Nanobody design against a DUF6673 domain-containing protein

The target is a DUF6673 domain-containing protein from Oscillospiraceae.

Target sequence: MRINGVELPLDLYDLETAGRVQKALCNLSQELGALERKDVDWCESLREQMGAICRFFDTAFGKGTARRLFGRRQNLRSGYDAVNEFFRAFYEIRSRPDML

Starting nanobody, numbered sequentially along the chain: QVQLQESGGGLVQAGGSLRLSCAASGHISGIDAMGWFRQAPGKEREFVGAISLKDGSTSYADSVKDRFTISRDNAKNTVYLEMNNLKPEDTAVYYCAARYFSGNIFKNPGLYAYWGQGTQVTVSS

In silico complex, binder last:
């Protein structure tokens, strides 16, 4: 798949790739869920959410991926747009007839 | 691409009831959940409630719990928000949203990929 002009190979038949993706999904869900329960200030919440998104991409696709996607100037809208594009492509692959 | 179309908004007296509908069309395969958010004038967009399209479980904001019910018609790809015992504080534009994300985090608007245009609900005192 391609996000923000970055090619992100996603081969879910490769067991190592599937394992990284599953770990990344679990971590993102846990981190964002924990933030929903925290009483933190507005700015800290934005930073922690962006951090969770960056860790998601680095876990799924390798160290440095989030820097390639978002650069130095991180924007939470861009972060969530990338996450939503990943999930759209991920579920499209998972819905193929030849996928078990 | 998924298109969401809300309907059923309008003017209602306090204590009244209203049912909103959200019809989904396009590439709806893989949508994991649909939800309702609202935005009153001068306020931030807030979560109202959501339904999982996988197991039918629901989640509601505390302010609407016991008054609002979300249901789904699988045959029509439509989600409903039944609003009972309406209060002036419920006055807002109500937005339907859809997501692919499969976690139990329903309240985070960033995880919703698609949004409707909104429908106005006005509750007079």
């Amino acid at each position: 798949m391609r996000i923000n002009g970055v090619e992100l190979p996603l081969d879910l038949y490769d067991l190592e790739t599937a394992g990284r993706v599953q770990k990344a999904l679990c971590n993102l869900s846990q981190e964002l869920g924990a933030l929903e329960r925290k009483d933190v200030d507005w700015c800290e919440s934005l930073r922690e959410q962006m951090g969770a998104i960056c860790r998601f991409f680095d876990t799924a696709f390798g160290k440095g991926t989030a820097r390639r996607l978002f650069g130095r100037r991180q924007n939470l809208r861009s972060g969530y747009d990338a996450v939503n594009e990943f999930f759209r492509a991920f579920y499209e692959i998972r819905s193929r007839p030849d996928m078990l | 691409q998924v298109q969401l179309q809300e309907s059923g908004g309008g003017l209602v007296q306090a204590g009244g009831s209203l049912r909103l509908s959200c019809a989904a069309s396009g590439h709806i395969s893989g949508i994991d959940a649909m939800g309702w958010f609202r935005q009153a004038p001068g306020k931030e967009r807030e979560f109202v409630g959501a339904i999982s399209l996988k197991d039918g479980s629901t989640s509601y904001a505390d302010s609407v719990k016991d008054r609002f019910t979300i249901s789904r018609d699988n045959a029509k790809n439509t989600v409903y928000l039944e609003m009972n015992n309406l209060k002036p504080e419920d006055t807002a534009v109500y937005y339907c949203a859809a997501r692919y994300f499969s976690g139990n985090i329903f309240k985070n608007p960033g995880l919703y990929a698609y949004w409707g245009q909104g429908t106005q609900v006005t509750v007079s005192s």

All structures and binding effects described here are computed, not measured.

The first variant is R99K, in the binder's CDR3, where the arginine has no lasting contact with the target. Predicted affinity increases, and the swap is carried forward. The lysine makes no steady contact either, but elsewhere binder N108 gains a hydrogen bond to target Q49, while the A113 backbone hydrogen-bonds to target R88 and Y114 packs against that same arginine. The effect is probably indirect, with the slimmer side chain letting the loop settle differently.

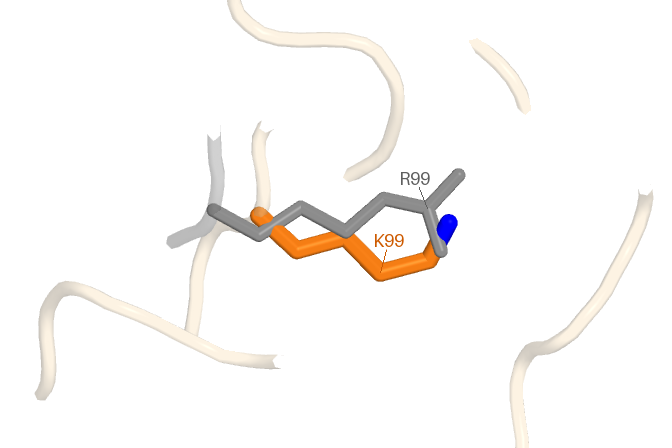
R99K, with no target residue near enough to draw; close-ups show the old side chain in gray, the new one in orange and target residues in blue. The close-ups each come from a single predicted structure, whose polar contacts are dashed; the text follows the consensus of the predictions, so the two can differ.

G110N adds a side chain to a CDR3 glycine whose backbone hydrogen-bonds to target N84. This variant is a poorer predicted binder than the best design so far. The asparagine keeps the backbone bond and rests against target Y80, but the bond from binder N108 to target Q49 disappears. Glycine may allow a loop shape or a close approach that a side chain hinders.

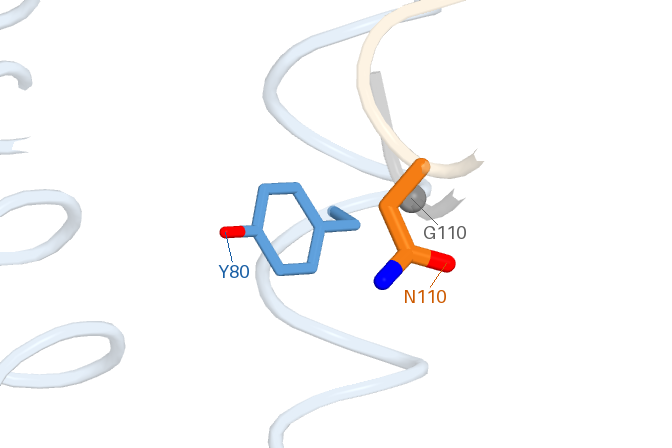
G110N beside target Y80.

G110K puts a long, positively charged side chain on the same glycine next to target N84. Predicted affinity decreases. The lysine also lies against target Y80 and preserves the backbone bond. No lost contact accounts for the result, which suggests that the cost lies in having a side chain here at all.

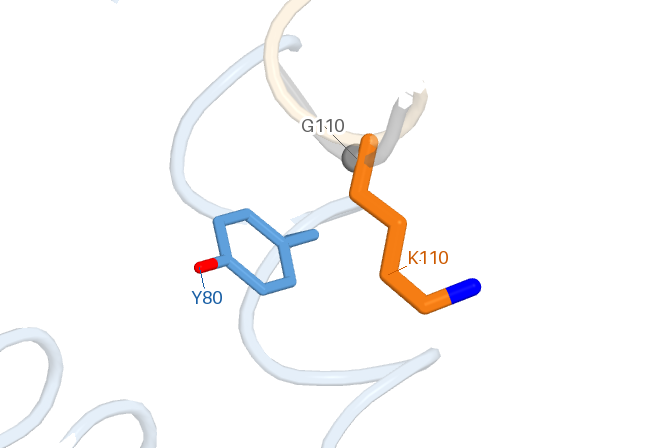
G110K beside target Y80.

I105L changes the branching of a CDR3 residue that sits against target S29, L32 and G33. The swap is predicted to be tolerated, with no clear gain, and is not kept. Leucine still touches S29 and L32 but trades G33 for E36. Binder F101 picks up target L25, while binder K107 loses its hold on target E36 and N108 its bond to Q49. Either aliphatic shape seems to suit this patch, with the gains and losses roughly balancing.

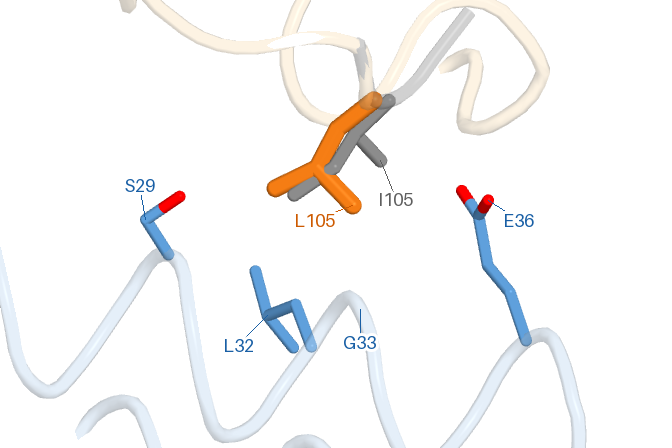
I105L with target S29, L32, G33 and E36.

F106I replaces a CDR3 phenylalanine that only grazes target E36. The result is a poorer predicted binder. The backbone at this position now hydrogen-bonds to E36, so the contacts do not explain the decline. The ring may help support the loop in a way that the smaller, beta-branched isoleucine cannot.

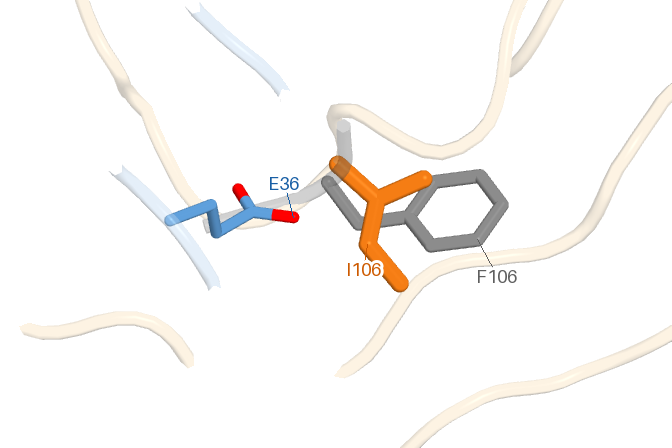
F106I next to target E36.

K107E reverses the charge of a CDR3 lysine that lies against target E36 and hydrogen-bonds to it through the backbone. Predicted affinity decreases sharply. The glutamate has no steady contact with the target, and binder I105 comes away from target S29 and G33, although N108 gains packing on target Y80. Repulsion between the new glutamate and E36 is the likely cause, since I105L also loses the contacts between K107 and E36 at no clear cost.

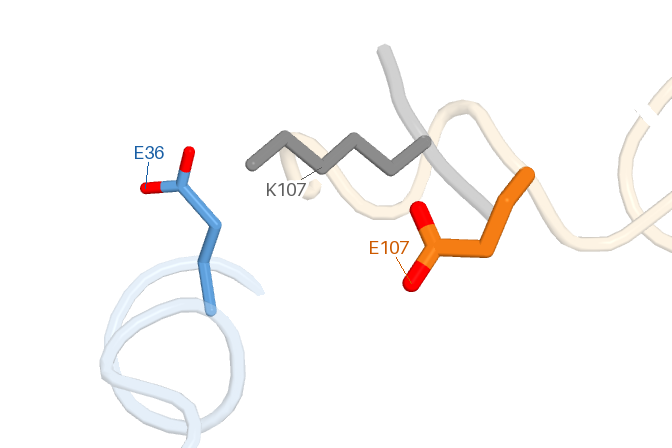
K107E next to target E36.

G110L tries a hydrophobic side chain on the glycine that bonds to target N84. It is predicted to be damaging. The leucine keeps that bond and touches target R77 and Y80, and the rest of the loop shifts. Binder F101 gains target L32, I105 moves from S29 and G33 to E36, and K107 loses its backbone bond to E36. Polar, charged and hydrophobic replacements have now all fared worse than glycine, which points to space or backbone geometry as the constraint.

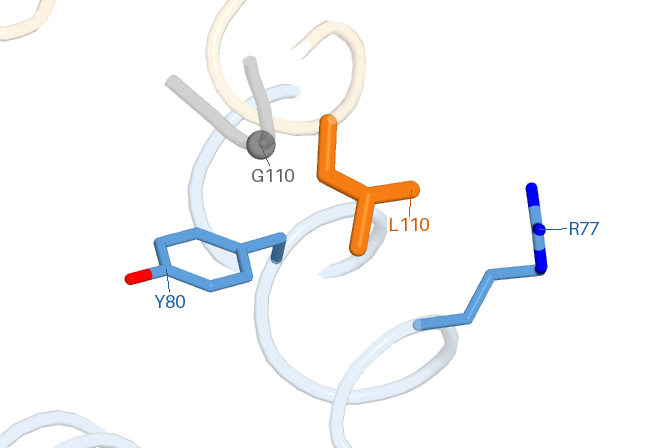
G110L with target R77 and Y80.

I105R places a long, charged residue where the binder's isoleucine meets target S29, L32 and G33. This variant is a poorer predicted binder. The arginine packs against target L32, E36 and Q49, hydrogen-bonds to the L32 backbone, and bonds to E36 through its own backbone. Binder F101 also gains L32, but position 105 leaves S29 and G33, and K107 loses E36. The new polar contacts probably do not repay the cost of partly burying a charge where isoleucine or leucine fits.

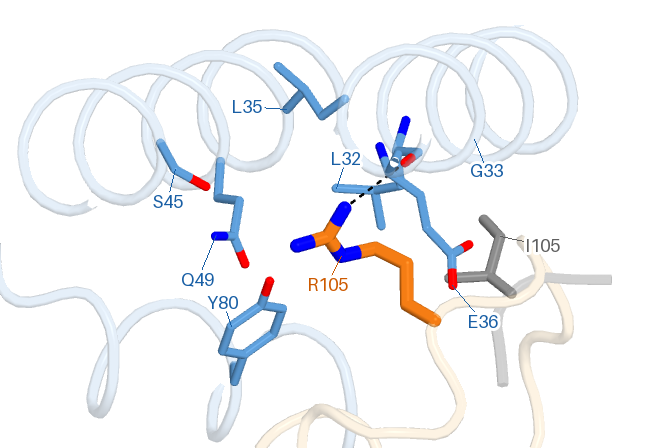
I105R among target L32, G33, L35, E36, S45, Q49 and Y80.

Y112Q removes an aromatic ring from CDR3, at a position that just brushes target N84. The swap is predicted to be severely damaging. The variant cannot be placed on the target with confidence, so there are no new contacts to interpret. With so little direct contact to lose, the tyrosine probably matters within the nanobody, perhaps by bracing the loop.

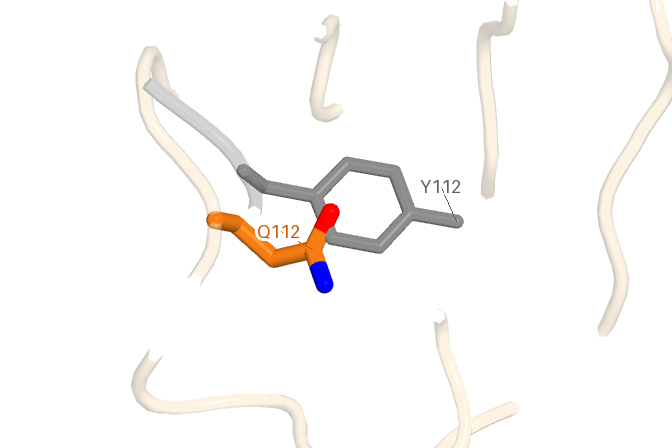
Y112Q overlaid on the earlier design's pose, with no target residue near enough to draw.

Y100F takes the hydroxyl off a CDR3 tyrosine that packs against target F87, R88 and Y91. Predicted affinity is essentially unchanged, and the best design so far remains the one with R99K alone. Phenylalanine touches the same residues, so the hydroxyl appears to contribute little.

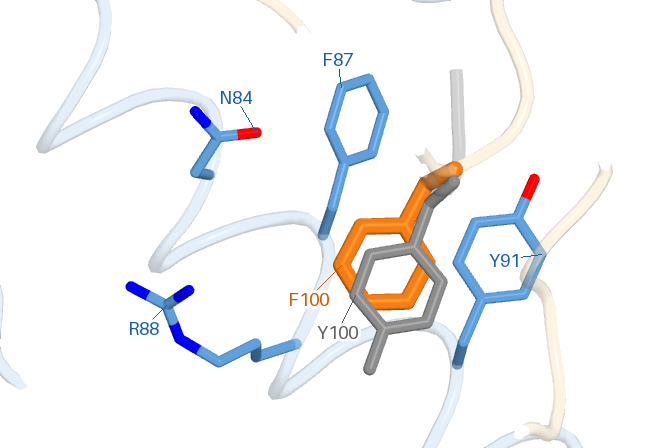
Y100F with target N84, F87, R88 and Y91.

Y100L puts a smaller, aliphatic side chain in place of the same tyrosine against target F87, R88 and Y91. This variant is a better predicted binder, and R99K/Y100L becomes the best design so far. Leucine retains the packing, and binder S102 gains a backbone hydrogen bond to target Y91, though the bond from N108 to Q49 is lost. The site seems to need hydrophobic contact without needing a ring, and the smaller residue may let the neighboring backbone approach Y91.

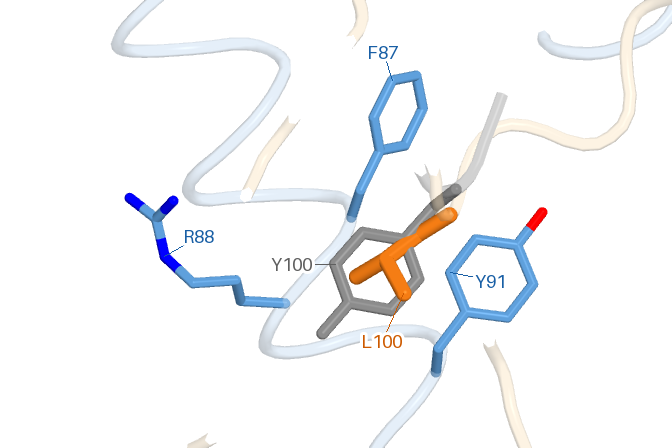
Y100L with target F87, R88 and Y91.

G110N is now tried on the R99K/Y100L design, where the glycine still bonds to target N84 through its backbone. Predicted affinity decreases. As before, the asparagine keeps this bond and touches target Y80, but this time the casualty is the backbone bond from binder S102 to target Y91. A side chain here seems to disturb the wider loop in either background.

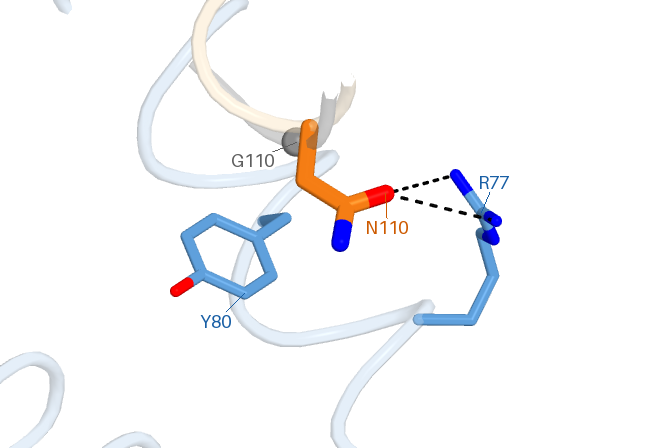
G110N with target R77 and Y80.

F101M substitutes a flexible chain for the CDR3 ring that rests on target L25, L28, S29 and F87. It is predicted to be damaging. Methionine keeps L28 and F87 and reaches L32, but gives up L25 and S29. The backbone bond of binder S102 moves from target Y91 to S29, the F106 backbone bonds to target E36, and N108 regains Q49. These added hydrogen bonds apparently cannot make up for the fit of phenylalanine in a largely hydrophobic site.

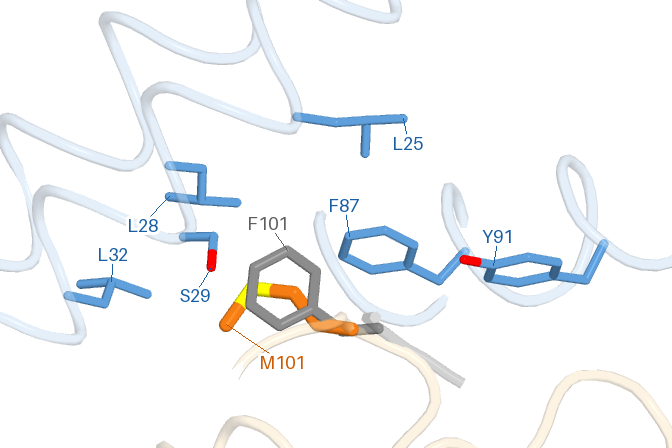
F101M among target L25, L28, S29, L32, F87 and Y91.

G30T is in the binder's CDR1, at a glycine with no stable contact with the target. The swap is predicted to be advantageous and joins R99K/Y100L in the best design so far. Threonine packs against target Y91, which binder L100 and S102 already engage. It likely extends the interface around this ring without displacing CDR3.

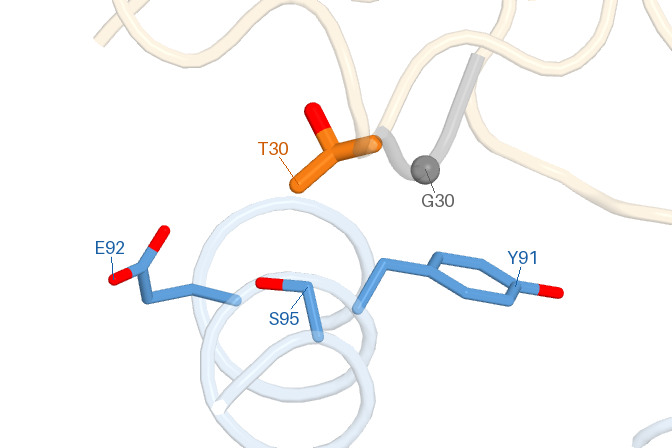
G30T with target Y91, E92 and S95.

L111N exchanges a CDR3 leucine lying against target L32 and Y80 for a polar residue of similar size. The variant is a far poorer predicted binder. No reliable bound arrangement emerges for it. The leucine is probably a hydrophobic anchor, and an amide would be costly to bury between those target side chains.

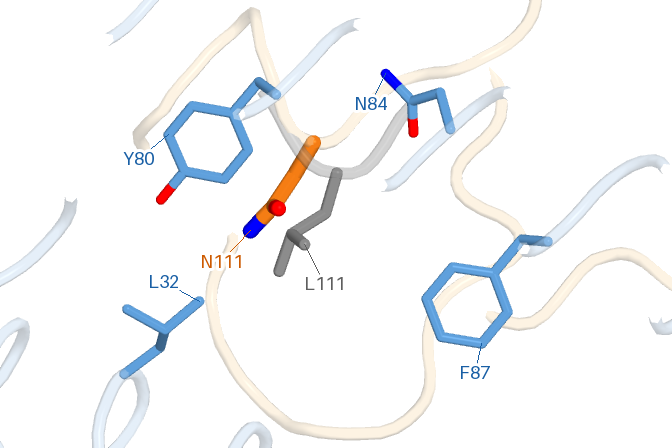
L111N with target L32, Y80, N84 and F87.

F101W enlarges the binder ring that contacts target L25, L28, S29 and F87. Predicted affinity decreases steeply. Tryptophan keeps L28, S29 and F87 but trades L25 for L32, and binder N108 regains its bond to target Q49. These modest changes do not explain the size of the drop, though the indole may be too bulky for the site. Taken with F101M, the result suggests a close match to the size and shape of phenylalanine.

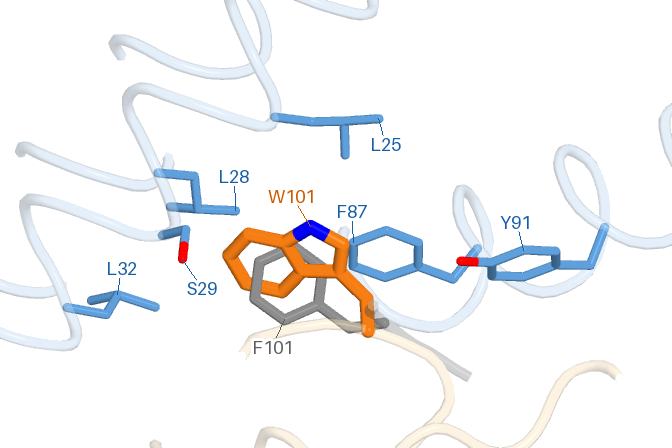
F101W among target L25, L28, S29, L32, F87 and Y91.

The best design overall is G30T/R99K/Y100L. It is a much better predicted binder than the starting nanobody, and its interface is modelled with confidence.

Final sequence: QVQLQESGGGLVQAGGSLRLSCAASGHISTIDAMGWFRQAPGKEREFVGAISLKDGSTSYADSVKDRFTISRDNAKNTVYLEMNNLKPEDTAVYYCAAKLFSGNIFKNPGLYAYWGQGTQVTVSS

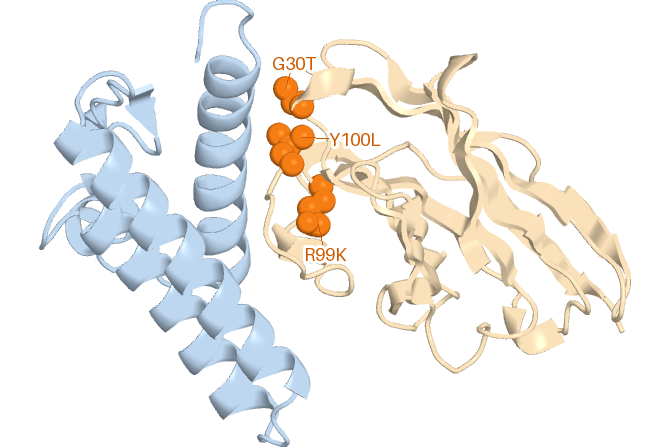
The whole final complex, with the target in pale blue, the binder in pale orange and the side chains that differ from the start as orange spheres.

Against this target, the predictions favor a CDR3 that lays well-fitted hydrophobic side chains on a helical surface. Binder position 101 prefers phenylalanine against target L25, L28, S29 and F87, and position 111 prefers leucine against L32 and Y80. Position 105 accepts isoleucine or leucine near S29 and L32. At position 100, leucine does better than either ring tried against F87, R88 and Y91, and a CDR1 threonine at position 30 adds to the packing on Y91.

Around these, the favored design has hydrogen bonds from binder S102 to target Y91, from N108 to Y80, and from the backbones of G110 and A113 to N84 and R88 respectively. Binder Y114 lies against target R88, and K107 beside E36. The predictions also favor lysine over arginine at binder position 99 and the original aromatic residues at 106 and 112, although these make little or no contact with the target.

The swaps to avoid, by these predictions, are a negative charge at binder position 107, a side chain at 110, a polar residue at 111, arginine at 105, and a larger or more flexible residue at 101. Extra contacts alone are a poor guide, since several variants gain packing or hydrogen bonds while their predicted affinity decreases.